# Side-chain replacements in a minibinder for an anti-sigma factor antagonist

The target is an anti-sigma factor antagonist.

Target sequence: MLRVRVRHADTTVVRLPNEVDYGNASGIGARCEDLVEEGCGTLVLDASEVQYLDSSGVSMIITLSRALENHGGTLRLAALSDHYQQVWRLLGLDTLFPVFPTVHAALDGRITGACADTSESLDHA

Starting binder sequence: SYKEELIEYFRRQFERAPLEYLENMLAPFLFILKFQAEHSEEVAGQAEDIEKELKKIYKKVVERKRQ

Predicted starting complex, target first:
């Protein structure tokens, strides 16, 4: 089940379900691509509830990132668990697109401009 | 090791998935392996061996689940 949390200007936050696997990855990807076609310039994937992410889910995220770039947008991934941060490093993905510790950090960088990567360490109240 | 960790990550996915999904699970793995090979000469040099080992594991898992 895919939830849209926030729409603010050209930024949309989508919360991923507890499991993202072969059974739902294609559908999630298609729904997110619809958002891109509707004018979403920045898509933030909130992974805070993700307990299982398989290769279908990872492949979908990579493909979605490339689709956003083709439309002049960007993908941001937020709140990966410690386990999936290690998986991201294992797969070499941590160097390819922005990964943020929280959704707020991912949004803060977007709100202040494209190059504000250091803002991810700002306090949240 | 890197190779062992990568194979274990994919092996667990094959073990978890219902039989009806396994037939299509190799494609996402091969996509990811190709992606990694574009970013590392070490992975590119090992990609064929990793692919062969994972295909062997895939076949064993499919056969076991069909029993």
């Amino acid at each position: 089940m895919l939830r849209v949390r926030v729409r603010h200007a050209d930024t949309t936050v989508v919360r991923l379900p507890n499991e993202v696997d072969y059974g739902n990855a294609s559908g999630i990807g298609a729904r997110c691509e619809d958002l891109v076609e509707e004018g979403c310039g920045t898509l933030v994937l909130d992974a805070s509830e993700v307990q299982y992410l398989d290769s279908s889910g990872v492949s979908m995220i990579i493909t979605l990132s490339r689709a956003l770039e083709n439309h002049g947008g960007t993908l941001r991934l937020a709140a990966l668990s410690d386990h999936y941060q290690q998986v991201w490093r294992l797969l070499g993905l941590d160097t390819l697109f922005p990964v943020f510790p929280t959704v707020h950090a991912a949004l803060d960088g977007r709100i202040t401009g494209a190059c504000a990567d250091t803002s991810e360490s700002l306090d949240h109240a | 090791s890197y190779k062992e960790e990568l194979i274990e990550y994919f092996r667990r996915q094959f073990e978890r998935a219902p039989l009806e999904y396994l037939e299509n699970m190799l494609a996402p793995f091969l996509f990811i392996l190709k992606f990694q090979a574009e970013h590392s000469e070490e992975v590119a040099g090992q990609a064929e061996d990793i692919e062969k080992e994972l295909k062997k594991i895939y076949k064993k898992v499919v056969e076991r689940k069909r029993q």

Every structure and binding outcome described here is a computed prediction rather than a measurement.

## The target's leucine pair and serine patch

Q: True or false: compared with the starting design, L6I in the binder changes predicted binding very little.

A: True. In binder helix 1, L6 only grazes target L90 and L91, while I6 rests against L90. Leucine and isoleucine are equal in size and similarly hydrophobic, so the shifted branch point probably matters little to this surface. The starting design remains the parent, the best design so far and the one from which the next variant is made.

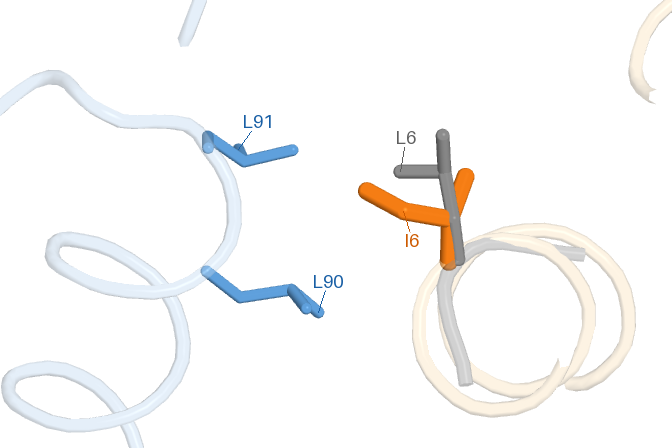
Binder replacement L6I beside target L90 and L91, with the old side chain in gray, the new one in orange and target residues in blue. The close-ups each come from a single predicted structure, whose polar contacts are dashed; the text goes by what most predictions agree on, which may be fewer bonds.

Q: What would you expect if P28D were applied to the binder?

A: Expect stronger binding, according to the prediction. P28, in binder helix 2, lies against target S55 and S56. D28 keeps those contacts, reaches S59 and forms hydrogen bonds with S56 and S59. A carboxylate suits serine hydroxyls, but the gain may come simply from removing proline, which lacks a backbone amide hydrogen and tends to strain a helix. P28D is carried forward.

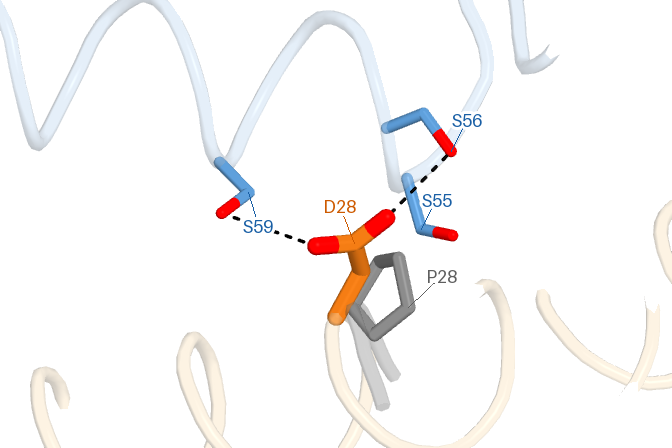
Binder replacement P28D with target S55, S56 and S59.

Q: Would ordering M25H give me a better binder than I have now?

A: No, the prediction is an equivalent binder. M25 in binder helix 2 leans on target Y22. H25 keeps that contact, meets target D54 and hydrogen bonds to D54 and S55. Polar groups must shed water to pair with each other, which may cancel the benefit of the new bonds. The parent keeps M25.

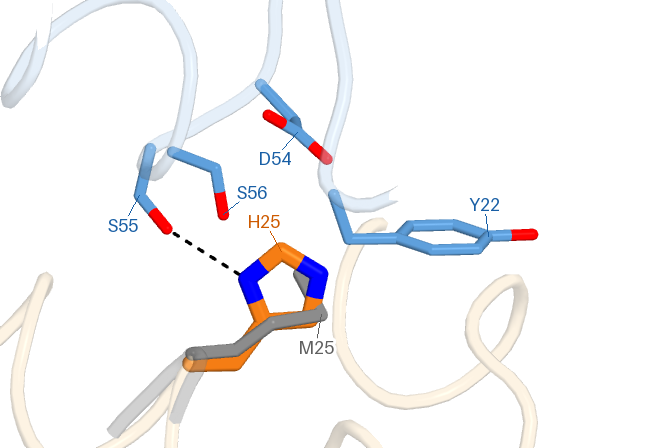
Binder replacement M25H with target Y22, D54, S55 and S56.

## Helix 3 and the binding face of helix 2

Q: How would you characterise the impact of Q46I on the bound state?

A: The modelled bound state is stabilised. Position 46 is in binder helix 3, and neither side chain makes lasting contact with the target. Elsewhere, target L90 gains a backbone hydrogen bond from binder Y2 and a contact with binder Y9, while losing binder E5. Isoleucine might alter how the helices settle together, but the contacts offer no direct explanation. Q46I joins P28D in the parent.

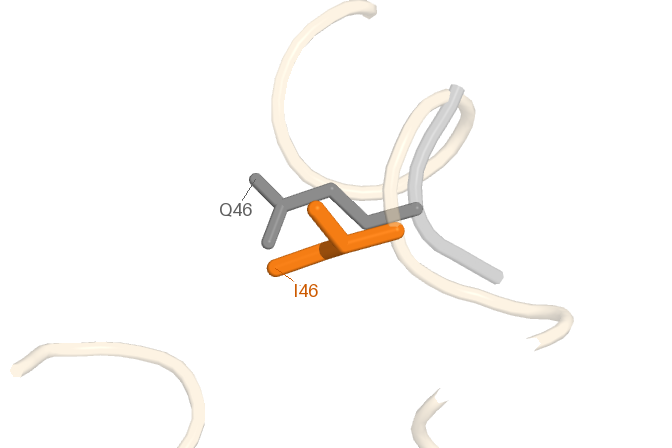
Binder replacement Q46I, with no target residue near enough to be drawn.

Q: Would you expect F35Q to loosen this binder's hold on the target?

A: Yes, the predicted hold loosens. F35 in binder helix 2 nestles among target I62, R66, L93 and L96, whereas Q35 only brushes I62 and R66. The likely cost is that a smaller, polar side chain leaves this largely hydrophobic patch poorly covered. New contacts from binder F10 to target L91 and from binder Q36 to target G92 do not compensate, and F35 stays.

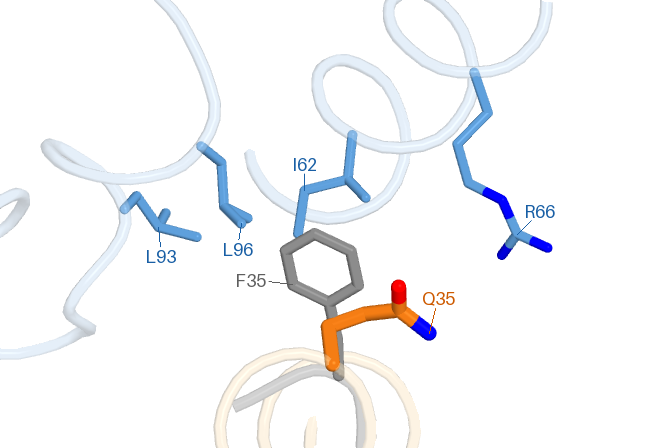
Binder replacement F35Q with target I62, R66, L93 and L96.

Q: True or false: compared with the parent, F29N changes binding to the target very little.

A: False; predicted binding improves greatly. F29 in binder helix 2 presses its ring against target S55, while N29 hydrogen bonds to that serine. A compact amide is plausibly a better neighbour for a hydroxyl than a bulky nonpolar ring.

The surroundings also shift. Binder I32 reaches target L91, binder F10 leaves target S55, and binder Q13 loses its contact with target D54 and a hydrogen bond to S55. A better overall fit may therefore contribute. F29N is carried forward with P28D and Q46I.

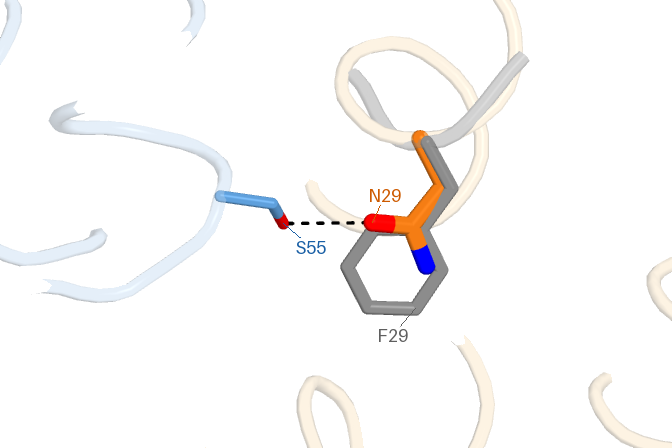
Binder replacement F29N with target S55.

## The centre and rim of the interface

Q: What would you expect if Y9W were applied to the parent?

A: Expect roughly unchanged binding. Y9 in binder helix 1 covers target V87, L90 and L91. W9 covers the same residues and extends to S55 and V58. Meanwhile, binder D28 picks up target S55 and binder Y21 loses target G23. Tyrosine may already bury the useful part of this hydrophobic surface, leaving little for a larger ring to add. Y9 is retained.

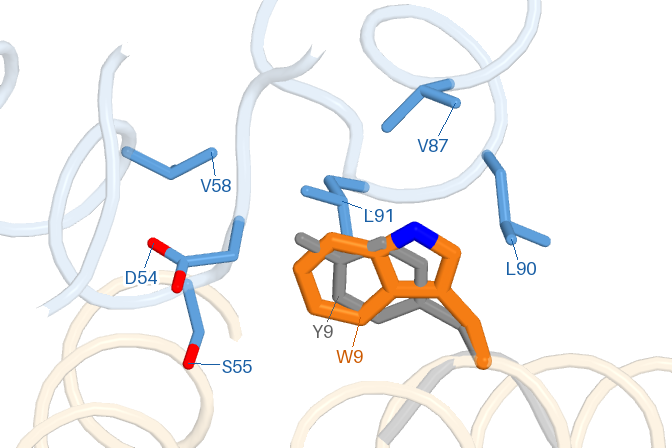
Binder replacement Y9W with target D54, S55, V58, V87, L90 and L91.

Q: Would ordering D28S give me a better binder than the parent?

A: No, it is predicted to be equivalent. The hydrogen bonds from binder D28 to target S56 and S59 give way to a contact with S55 and a bond from the backbone of binder S28 to target S59. Binder M25 gains target D54, while binder Y21 and I32 lose target G23 and S59, respectively. The carboxylate thus seems dispensable, consistent with proline removal explaining the earlier gain. The parent keeps D28.

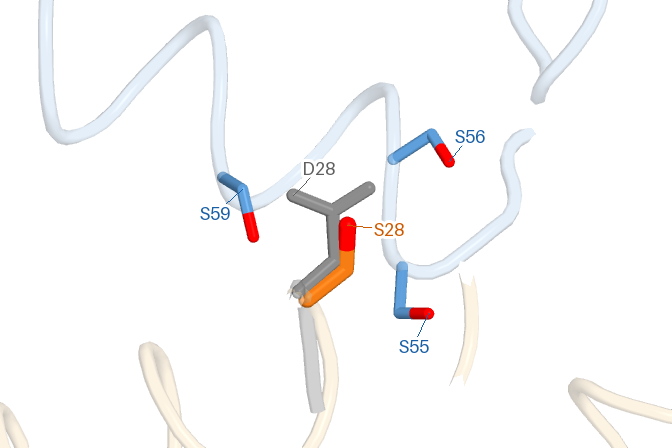
Binder replacement D28S with target S55, S56 and S59.

Q: How would you characterise the impact of H39S on the bound state?

A: The computed stability of the bound state is essentially unaltered. H39, late in binder helix 2, touches target L96, while the shorter S39 has no consistent partner on the target. Binder Y21 also parts from target G23. The histidine contact is probably peripheral and worth little. H39S is not carried forward.

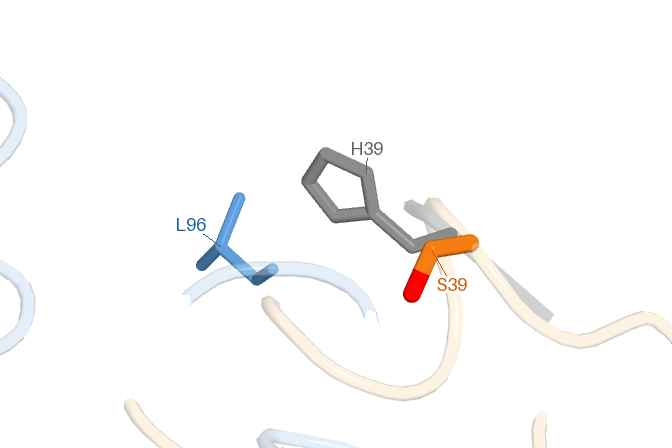
Binder replacement H39S with target L96.

Q: Would you expect F31H to loosen the binder's hold?

A: No, the modelled hold is about the same. F31 in binder helix 2 sits against target S59 and I62. H31 keeps I62, adds target T63 and hydrogen bonds to target S59 and R66. Elsewhere, binder Y9 gains target S55, binder I32 trades target L91 for I62, and binder R16 loses its salt bridge to target E19. This partly polar surface appears to accept either ring, perhaps with gains and losses cancelling. F31 stays.

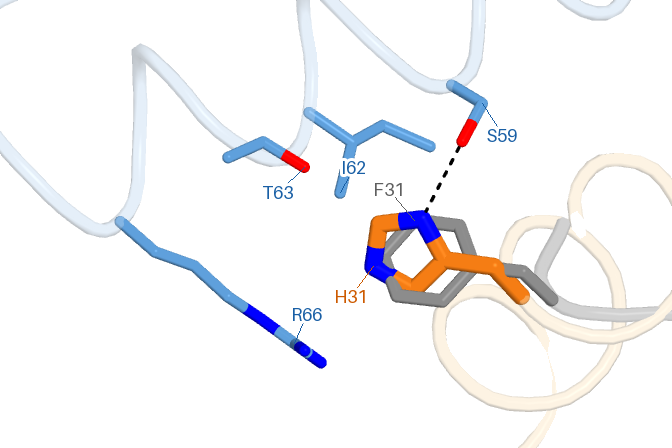
Binder replacement F31H with target S59, I62, T63 and R66.

Q: True or false: compared with the parent, R16I makes little difference to binding.

A: True, as far as the prediction goes. R16, in the loop between binder helices 1 and 2, forms a salt bridge with target E19 and lies against target Y52. I16 retains only the Y52 contact. Binder A17 also loses target Y22, and binder Y9 gains target S55. Salt bridges open to water often contribute little, which could be why this one is not missed. The parent keeps R16.

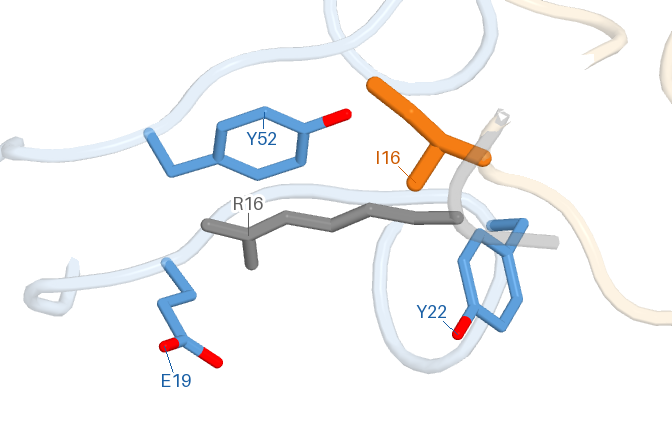
Binder replacement R16I with target E19, Y22 and Y52.

## The target's hydrophobic surface from L90 to L96

Q: What would you expect if Q36M were introduced into the binder?

A: Expect binding much like the parent's. Q36 in binder helix 2 rests on target L91 and hydrogen bonds to its backbone. M36 preserves the packing without the bond. Either that bond is worth little, or methionine's greater hydrophobicity makes up for it. Q36 remains.

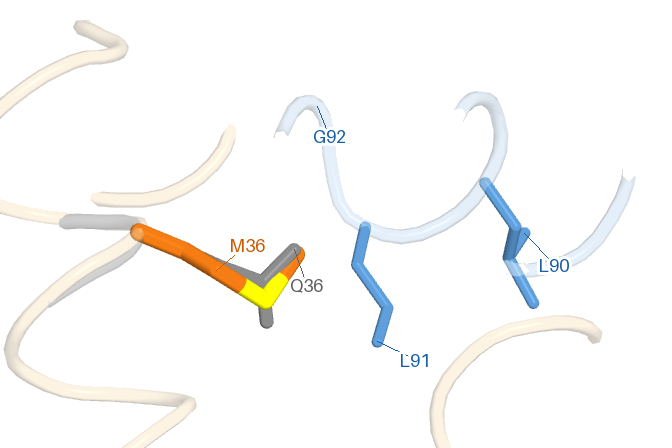
Binder replacement Q36M with target L90, L91 and G92.

Q: Would ordering L6F give me a better binder than I have now?

A: No, the prediction is a far worse binder. In the current parent, L6 of helix 1 lies against target L90, whereas F6 meets L91 instead. Binder I32 loses its own contact with target L91, while binder F10 and Q13 move against target S55 and D54, respectively.

These shifts reverse several that accompanied F29N. Since isoleucine is tolerated at position 6 in the starting design, a reasonable inference is that the larger, rigid ring disturbs how the helices sit on the target. L6 stays.

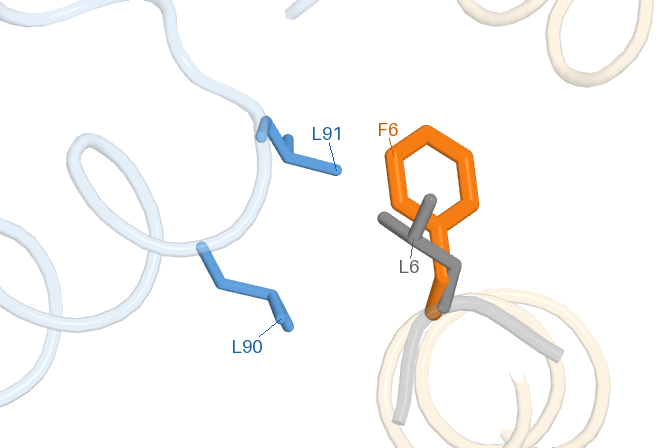
Binder replacement L6F with target L90 and L91.

Q: How would you characterise the effect of Q36F on the bound state?

A: The bound state is predicted to be about as stable as before. Binder F36 gives up glutamine's hydrogen bond to the backbone of target L91, but still touches that residue and extends to G92. Together with Q36M, this suggests that quite different side chains can cover L91 and that the bond is optional. The parent is unchanged.

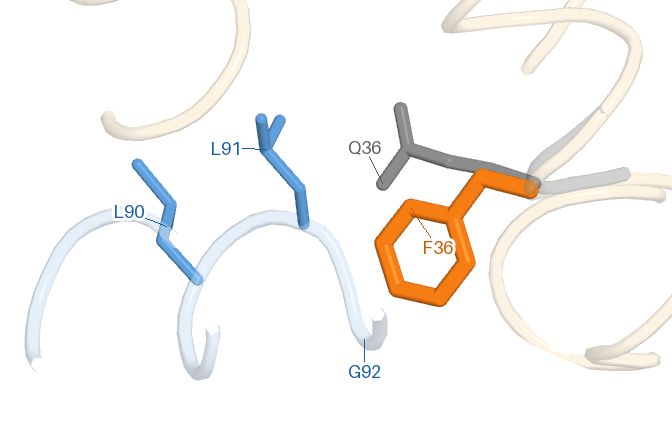
Binder replacement Q36F with target L90, L91 and G92.

Q: Would you expect F35Y to loosen this binder's hold on the target?

A: No, the predicted hold is practically unchanged. Binder Y35 keeps phenylalanine's contacts with target I62, L93 and L96, losing the one with R66. Set beside F35Q, this suggests that what matters is a large ring over the hydrophobic residues, with an added hydroxyl tolerated. The parent keeps F35.

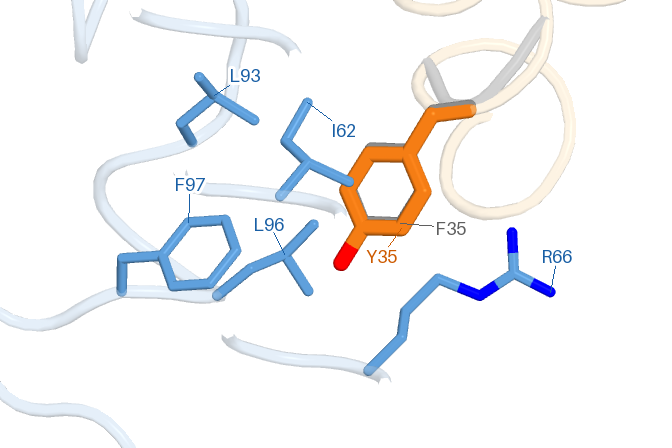
Binder replacement F35Y with target I62, R66, L93, L96 and F97.

## Binder position 28 and the serine patch

Q: True or false: compared with the parent, D28T changes predicted binding very little.

A: True. Binder T28 touches target S55 and lacks aspartate's hydrogen bonds to S56 and S59. The salt bridge from binder R16 to target E19 also goes, as do the contacts of binder Y21 with target G23 and binder I32 with target L91. The contacts alone do not explain why these losses cost so little, although binder Y9 does gain target S55. D28 remains.

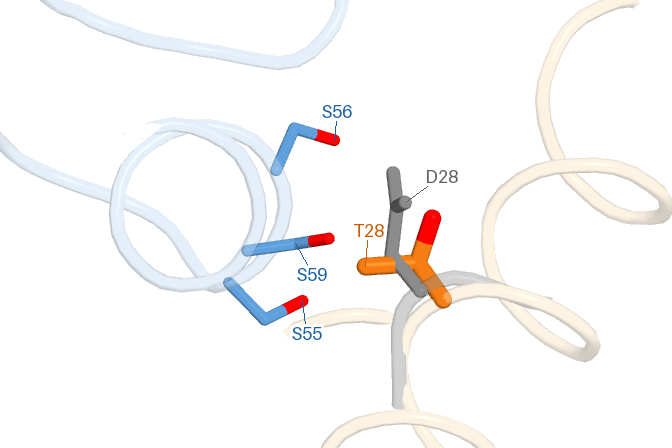
Binder replacement D28T with target S55, S56 and S59.

Q: What would you expect if D28L were applied to the parent?

A: Expect roughly the same binding. Binder L28 lies against target S55 and S56, with a side chain that cannot reproduce aspartate's hydrogen bonds. Binder A17 and M25 lose target Y22, and binder Y21 loses target G23. That a nonpolar residue does about as well argues against any need for charge or polarity at position 28. D28L is not carried forward.

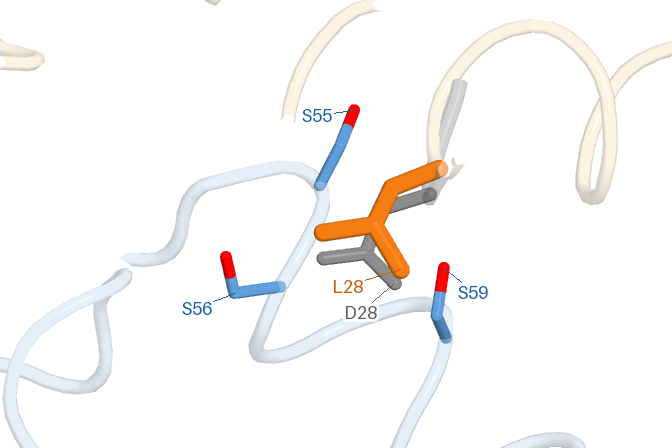
Binder replacement D28L with target S55, S56 and S59.

Q: Would ordering D28Y give me a better binder than the parent?

A: No, the two are computed to be equivalent. Binder Y28 spreads across target S55, S56 and S59, and a hydrogen bond from its backbone to S59 takes the place of aspartate's bonds. The shifts elsewhere match those seen with D28S. Small, large, polar and nonpolar residues all fare alike here, so their shared advantage is probably that they are not proline. The parent keeps D28.

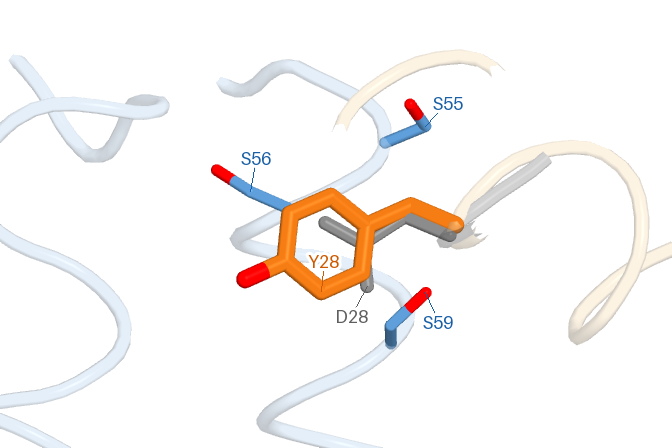
Binder replacement D28Y with target S55, S56 and S59.

## The whole interface

The best design in the series carries P28D, F29N and Q46I. It is predicted to bind far better than the starting design, and its interface is modelled with confidence.

Final binder sequence: SYKEELIEYFRRQFERAPLEYLENMLADNLFILKFQAEHSEEVAGIAEDIEKELKKIYKKVVERKRQ

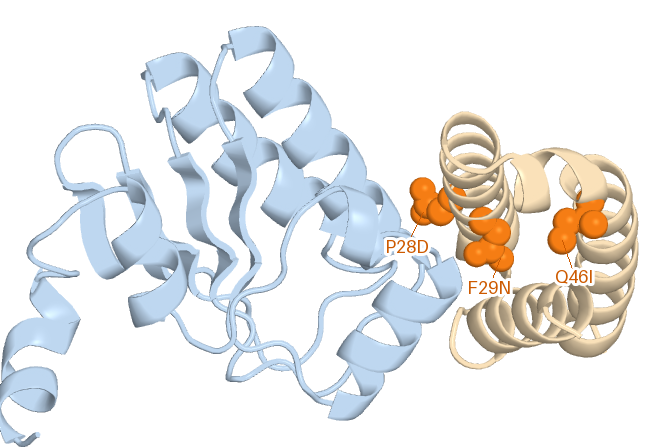
The final complex, with the target in pale blue, the binder in pale orange and the replaced binder side chains D28, N29 and I46 as orange spheres.

The predictions favour a binder that covers the target's hydrophobic surface with side chains of suitable size. Binder position 35 does best with an aromatic ring, phenylalanine or tyrosine, over target I62, L93 and L96. Binder position 6 suits leucine or isoleucine beside target L90, and position 9 accepts tyrosine or tryptophan over target V87, L90 and L91. Binder I32 spans target S55, V58, S59 and L91, although no variant tests it.

At the serine patch, the predictions strongly favour asparagine over phenylalanine at binder position 29, where it hydrogen bonds to target S55. Binder position 28 accepts aspartate, serine, threonine, leucine or tyrosine. Away from the interface, isoleucine is favoured over glutamine at binder position 46, for reasons that remain unclear. Binder positions 16, 25, 31, 36 and 39 tolerate the replacements tried, and extra hydrogen bonds or contacts there bring no clear predicted gain.

The binder residues to avoid, according to these predictions, are a bulky phenylalanine at position 6 or 29, a proline within helix 2 at position 28, and a polar glutamine in place of the ring at position 35.